Client: Which surface of the target does the binder cover?

Consultant: An exposed strand and the loops and helix beside it, on a bacterial sugar-phosphate isomerase of the RpiB/LacA/LacB family. The binder is a nanobody. Every structure and outcome here is a model's prediction, and none comes from an assay.

Client: These are the sequences, each numbered sequentially rather than by an antibody scheme.

Target: MATVSLGADERTALTDALLAELGQRGHELTLHGALAGSGEEWARVGELVARDVVSGRTATGIACCHTGTGVCIAANKVTGARAALCADAGIALGARRWNDANVLCLSLARTRPGDLPAILDAWFDGGPVDEAERANLAHVGLLERLR

Starting nanobody: DVQLVESGGGLVQAGGSLRVSCAASGRTSSIKGYGWFRQAPGKEREFVAAIQVRDDTTYYADSVKGRFTISRDSAKNTVYLQMNSLKPEDTAVYYCAAVNYILRNGPDSPVTYDYWGQGTQVTVSS

The predicted pose of the binder on its target:
Amino acid sequence: MATVSLGADERTALTDALLAELGQRGHELTLHGALAGSGEEWARVGELVARDVVSGRTATGIACCHTGTGVCIAANKVTGARAALCADAGIALGARRWNDANVLCLSLARTRPGDLPAILDAWFDGGPVDEAERANLAHVGLLERLR
Amino acid sequence: DVQLVESGGGLVQAGGSLRVSCAASGRTSSIKGYGWFRQAPGKEREFVAAIQVRDDTTYYADSVKGRFTISRDSAKNTVYLQMNSLKPEDTAVYYCAAVNYILRNGPDSPVTYDYWGQGTQVTVSS
Repeated sequence: MATVSLGADERTALTDALLAELGQRGHELTLHGALAGSGEEWARVGELVARDVVSGRTATGIACCHTGTGVCIAANKVTGARAALCADAGIALGARRWNDANVLCLSLARTRPGDLPAILDAWFDGGPVDEAERANLAHVGLLERLR
Repeated sequence: DVQLVESGGGLVQAGGSLRVSCAASGRTSSIKGYGWFRQAPGKEREFVAAIQVRDDTTYYADSVKGRFTISRDSAKNTVYLQMNSLKPEDTAVYYCAAVNYILRNGPDSPVTYDYWGQGTQVTVSS
């Protein structure tokens, strides 16, 4: 069980499956965008999900738009967010283990609902962060400070 | 998969009370929350009350706080809306709704609910 910020700029079959999967897993959801009945588009959705995560209001975040790229770009503009666009479970695992990612981004167009269980398993069960990546993660933090 | 059936609607005098019920059937173990919504003629569907299955935390629209009470009977998979001090403006079709995830924010949006009943008419006469 975790607290999850979940946003999308459109409600689709993928977001329905995602809600069902997260609900079945007993996660507590904060919803943004179309999922909350609001008009926020991908840039604001990505920002809101990222802010929930970096503030500690939620343990992790999931943001979706058509390609997934927009929410990922927007989330990564929020200091402290490490958003990763993940096409499958292997990428999600790597994002957690090697990049210490804290916002999962998904493409509404390309992610198959049937792949969600594996993607979510990798995202929630991934870790601990590989110690060998400490220097790279510190460098990402340095880039944020120099802005 | 989940079916919701409302009952208990009817005609009641202003100031009176009425209890409506919502019986859930099918895959009811997946339900994490219930809501009541209502729709009056010429108006949009509006939130009335919600309850979380996990801990029975309740939420109410400002217009019904203090007058309406949502509750559940877990053994019967039934949700109730006890409506007291009824006013003519409470006249509406009352809809039961259910969701299979736990919301931390905003249970008052109809878009977040996946399952809906057919509704039961409540008419409050002056």

How do they meet?

Consultant: Mostly through the nanobody's CDR3 loop. Its Ile102 and Arg104 form backbone hydrogen bonds with target Leu29, pairing with the strand. Binder Tyr101 rests on target Leu19 and Leu29, while binder Leu103 and Thr112 touch target Leu31. Salt bridges link binder Arg54 and Arg104 to target Glu28, and binder Asp114 to target Arg11.

Client: Each step makes one substitution in the nanobody and compares it with the reference, the best design so far. What does Arg104Thr do in CDR3?

Consultant: It is expected to hurt. Besides its salt bridge and strand pairing, arginine lies against target Thr3, Glu28 and Leu29 and hydrogen-bonds to the backbone of target Arg57. With threonine, the model cannot place the nanobody reliably. A short, branched side chain probably lacks the reach for those partners.

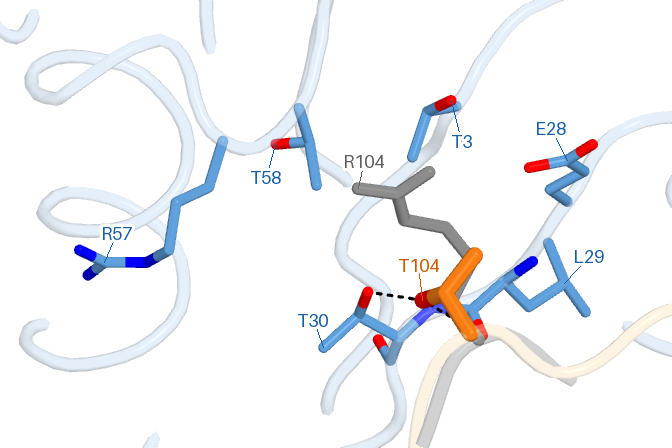
Arg104Thr near target Thr3, Glu28, Leu29 and Arg57, with the old side chain gray, the new one orange and target residues blue. Throughout, dashed lines are the polar contacts of just the one model drawn; the text goes by what most predictions agree on, which may be fewer bonds.

Client: And Asn105Phe, next door?

Consultant: The model makes this variant less likely to bind. Asparagine sits against target Thr30 and hydrogen-bonds to the backbone of target Leu31. Phenylalanine leaves the binding position uncertain, perhaps because its ring is bulky and cannot supply that bond.

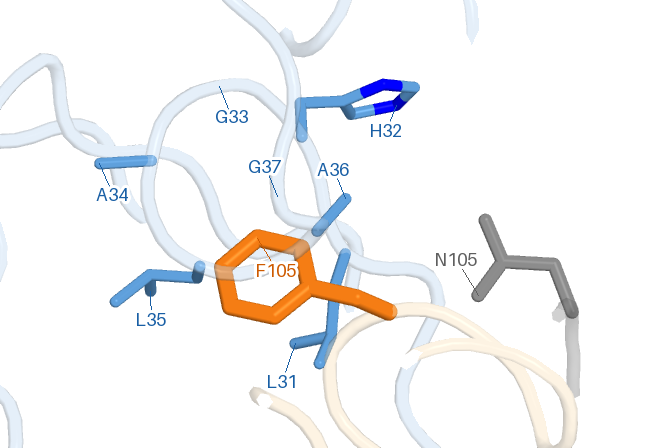
Asn105Phe, overlaid on the earlier design's pose, near target Leu31 and Gly33 to Gly37.

Client: What about Pro107Met, further along CDR3?

Consultant: It is predicted to stabilize the complex and becomes the reference. Neither residue touches the target consistently. Elsewhere, binder Arg104 gains packing and a hydrogen bond with target Thr30, and binder Val111 reaches target Ala36. Removing proline's backbone constraint may let the loop settle differently.

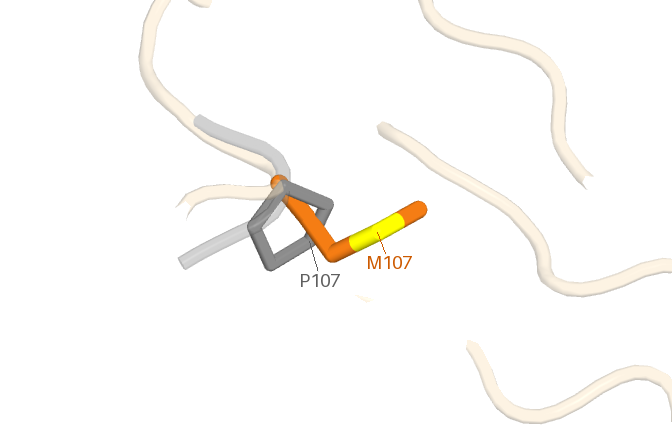
Pro107Met, with no target residue close enough to draw.

Client: How does Arg54Asp fare in CDR2?

Consultant: It is predicted to destabilize the complex. The salt bridge to target Glu28 gives way to neighbouring negative charges, which presumably repel. Binder Asn105 gains contact with target Leu31, but the recent hydrogen bond to target Thr30 and the contact with target Ala36 disappear.

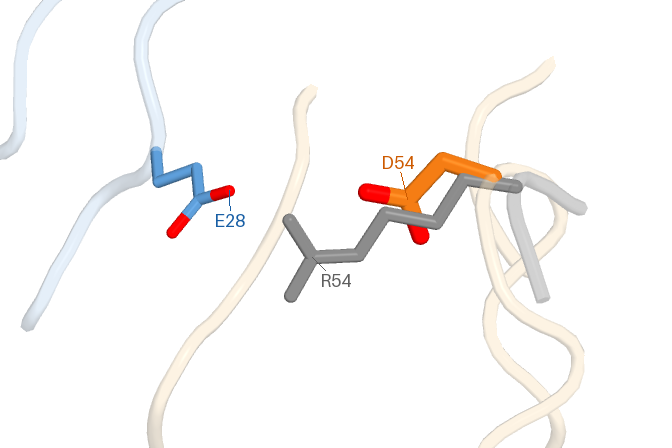
Arg54Asp beside target Glu28.

Client: What happens with Asn105Leu?

Consultant: This is expected to hurt badly. Where asparagine meets target Thr30 and the backbone of Leu31, leucine yields no dependable arrangement. Both hydrophobic replacements fare poorly, which suggests the polar amide matters, although uncertain structures cannot establish that.

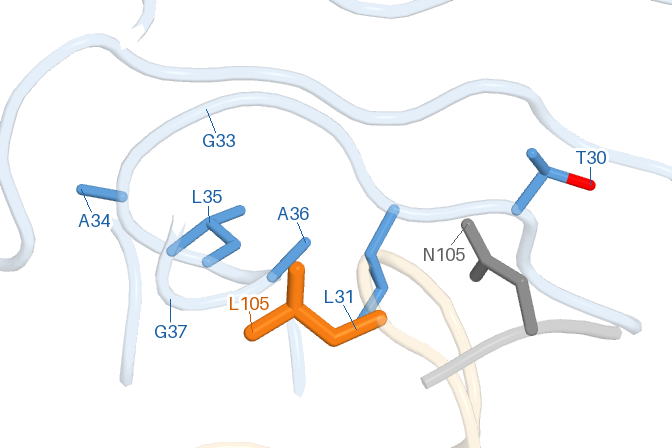
Asn105Leu, overlaid on the earlier design's pose, near target Thr30, Leu31 and Ala34.

Client: And Arg104Asp?

Consultant: By the model, it is far less likely to bind. Arginine spans target Thr3, Glu28 through Thr30, and Arg57, whereas the aspartate variant has no trustworthy placement. Aspartate is short, like threonine, and would also bring negative charge toward target Glu28, plausibly compounding the damage.

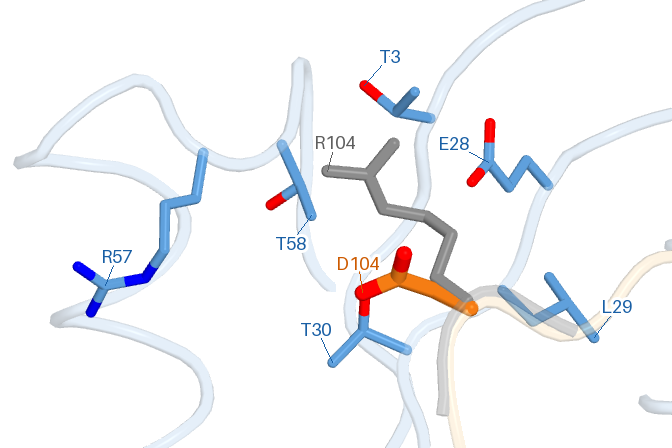
Arg104Asp near target Thr3, Glu28, Thr30 and Arg57.

Client: What does Val111Leu do, later in CDR3?

Consultant: The prediction is that it destabilizes the complex. Valine nestles against target Ala36 and Gly37 while its backbone hydrogen-bonds to target Arg11. With leucine, the model is unsure how the proteins meet. The longer side chain may fit that loop and helix end poorly.

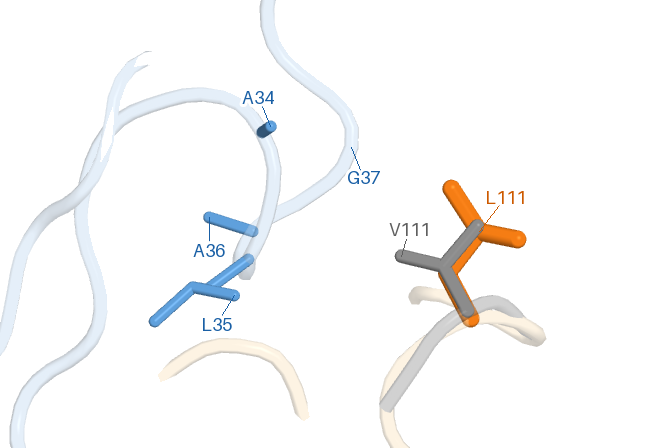
Val111Leu near target Ala34, Leu35, Ala36 and Gly37.

Client: How about Val99Arg, near the base of CDR3?

Consultant: It is expected to help, so it joins Met107 in the reference. Neither side chain makes lasting contact with the target. Binder Ile102 now touches target Gly26, while binder Arg104 stops packing against target Thr30. Those shifts do not clearly explain the gain, which may arise within the nanobody.

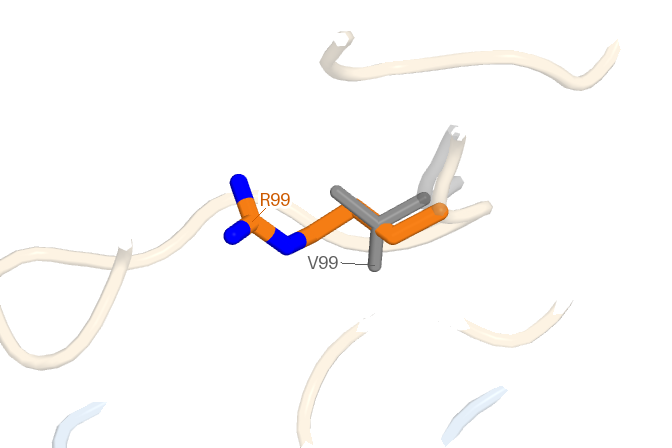
Val99Arg, with no target residue near enough to show.

Client: What comes of Ile102Glu, where CDR3 pairs with the strand?

Consultant: Binding becomes less likely, by the model. Glutamate keeps isoleucine's backbone pairing with target Leu29 and its contact with Glu28, but loses Gly26. Binder Arg54 also stops packing against target Glu28. An acid beside that glutamate is a plausible cause.

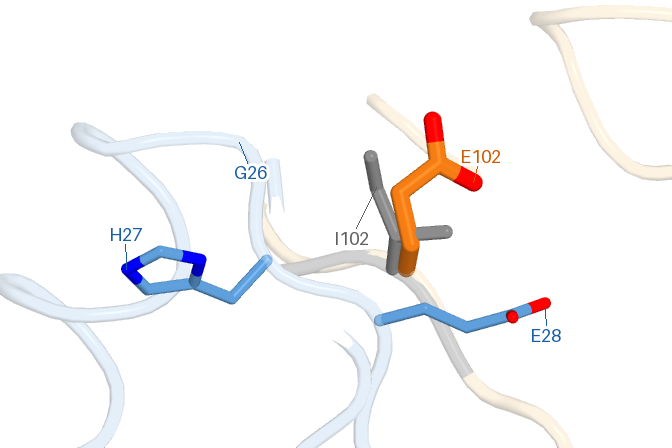
Ile102Glu beside target Gly26, His27 and Glu28.

Client: And Ile102Leu?

Consultant: Predicted stability is about the same, and Ile102 stays. Leucine also holds target Glu28 and Leu29 while losing Gly26. Binder Arg54 again loses its packing on target Glu28, and binder Arg104 loses its salt bridge. Since leucine sheds the same contacts as glutamate without a penalty, glutamate's charge looks the likelier problem.

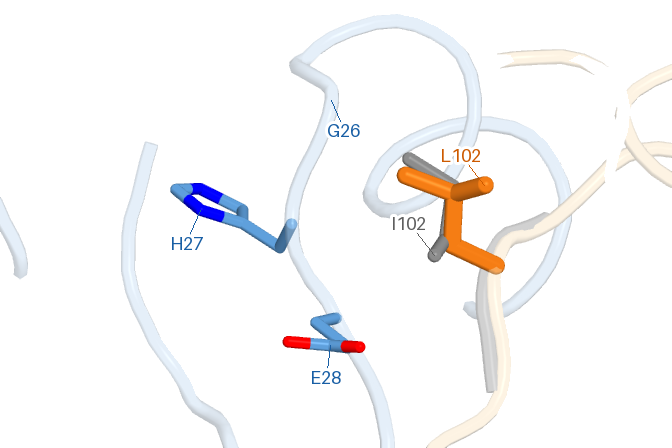
Ile102Leu beside target Gly26, His27 and Glu28.

Client: What is the outcome of Arg104Lys?

Consultant: It is expected to make little difference, so the reference keeps arginine. Lysine preserves packing on target Glu28 and backbone pairing with Leu29. It gives up the salt bridge, the packing on target Thr3 and Leu29, and the hydrogen bond to Arg57, while binder Arg54 packs less against Glu28. Compared with threonine and aspartate, this suggests that a long, positive side chain matters more than arginine's particular bonds.

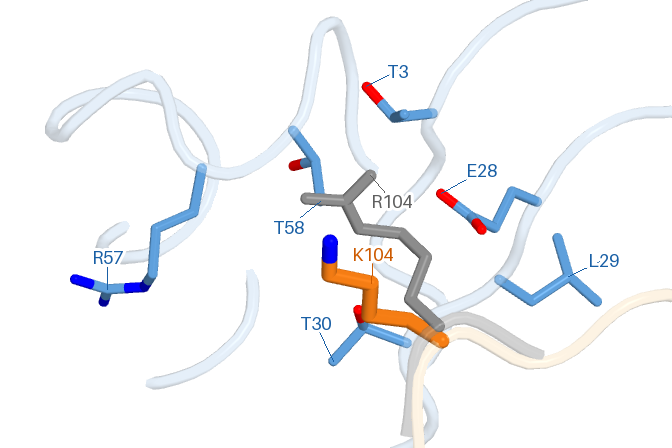
Arg104Lys near target Thr3, Glu28, Leu29 and Arg57.

Client: How does Leu103Ile do, in the same stretch?

Consultant: It is predicted to stabilize the complex and is carried forward. Both isomers rest on target Leu31. Binder Asn105 now packs there too, although binder Arg104 loses its salt bridge to target Glu28. Isoleucine branches close to the backbone and favors extended conformations, which may suit strand pairing.

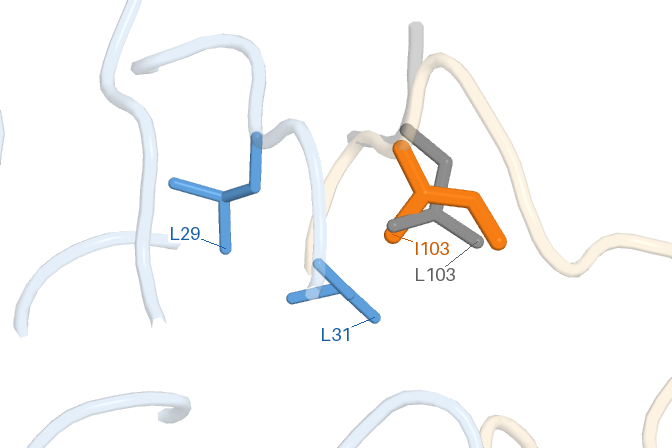
Leu103Ile beside target Leu29 and Leu31.

Client: What about Arg54Thr?

Consultant: The model finds it about equally likely to bind, and Arg54 remains. The salt bridge to target Glu28 disappears, and threonine makes no regular contact in its place. That bridge therefore seems dispensable, and aspartate's earlier penalty more probably reflects repulsion.

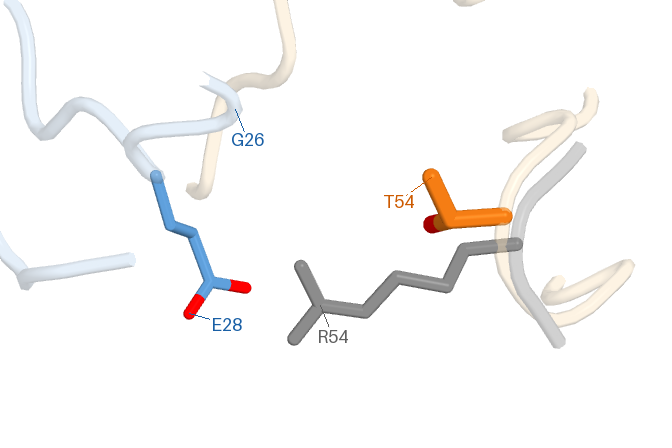
Arg54Thr near target Gly26 and Glu28.

Client: And Val111Leu, now with Arg99 and Ile103 present?

Consultant: It is again expected to hurt. This time the model does place the nanobody. Leucine retains the backbone hydrogen bond to target Arg11 and the contact with Gly37, but loses valine's contact with Ala36. That supports the idea that compact valine fits this spot better.

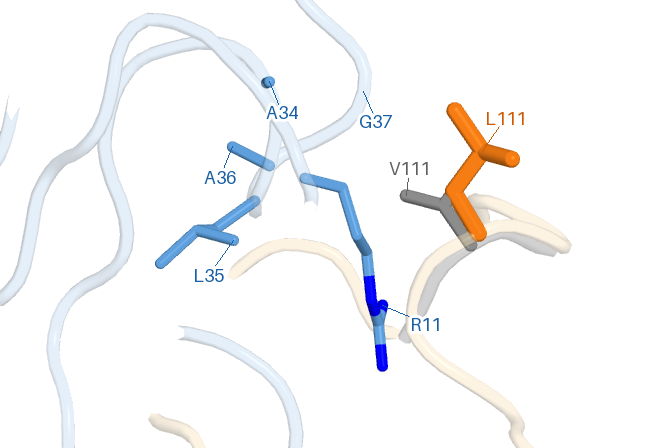
Val111Leu near target Arg11, Ala36 and Gly37.

Client: What does Ile102Tyr do?

Consultant: It leaves predicted stability essentially unchanged and is not adopted. Tyrosine keeps the contacts with target Glu28 and Leu29 and adds Gly26, which isoleucine no longer touches in this reference. Binder Arg54 trades its salt bridge for packing on target Met1 and a hydrogen bond to the backbone of Gly26. The position apparently has room for a ring, without profiting from it.

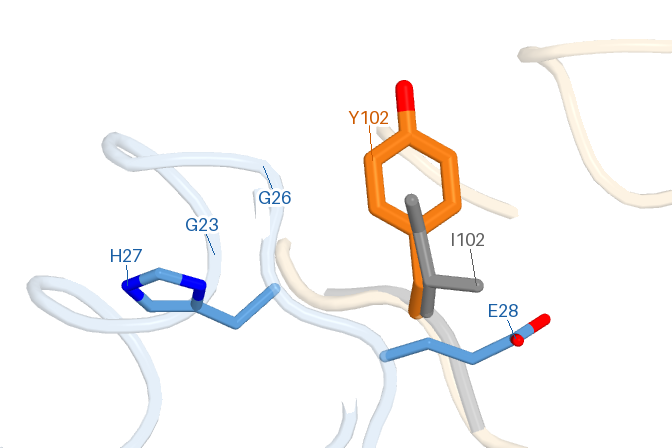
Ile102Tyr near target Gly23, Gly26, His27 and Glu28.

Client: Which design is best overall?

Consultant: The one carrying Val99Arg, Leu103Ile and Pro107Met. By the model, it is far more likely to bind than the starting nanobody, and its interface is predicted with confidence. Of those positions, only 103 consistently touches the target.

Final nanobody: DVQLVESGGGLVQAGGSLRVSCAASGRTSSIKGYGWFRQAPGKEREFVAAIQVRDDTTYYADSVKGRFTISRDSAKNTVYLQMNSLKPEDTAVYYCAARNYIIRNGMDSPVTYDYWGQGTQVTVSS

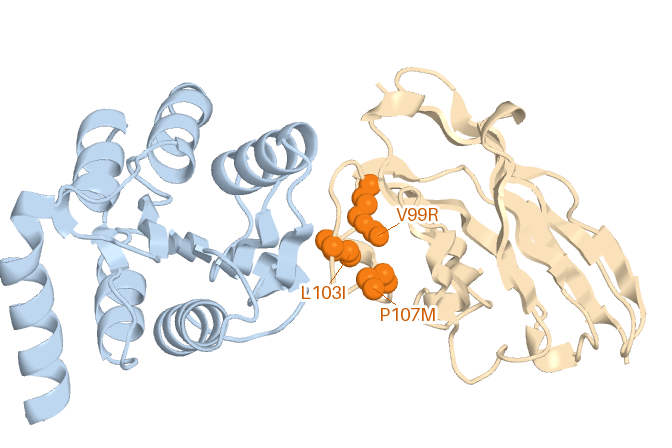
The whole final complex, with the target pale blue, the binder pale orange and side chains that differ from the start as orange spheres.

Client: So what does this target want from a binder?

Consultant: The predictions favor a CDR3 that pairs with the exposed strand, with binder positions 102 and 104 bonding to the backbone of target Leu29. Position 102 accepts isoleucine, leucine or tyrosine, and 103 prefers isoleucine to leucine against target Leu31. Position 104 suits long, positive arginine or lysine, while 105 favors asparagine, which bonds to the backbone of target Leu31. Compact valine suits 111, against target Ala36 and Gly37. Away from the target, Arg99 and Met107 are favored, possibly for shaping the loop. Binder Tyr101 on target Leu19 and Leu29, and binder Asp114 on target Arg11, persist in the final interface, though no substitution tests them.

The predictions disfavor short side chains at 104, leucine or phenylalanine at 105, and leucine at 111. They also consistently disfavor acids at binder positions 54, 102 and 104, all near target Glu28. Keeping negative charge away from that glutamate appears to matter more than forming any particular salt bridge with it.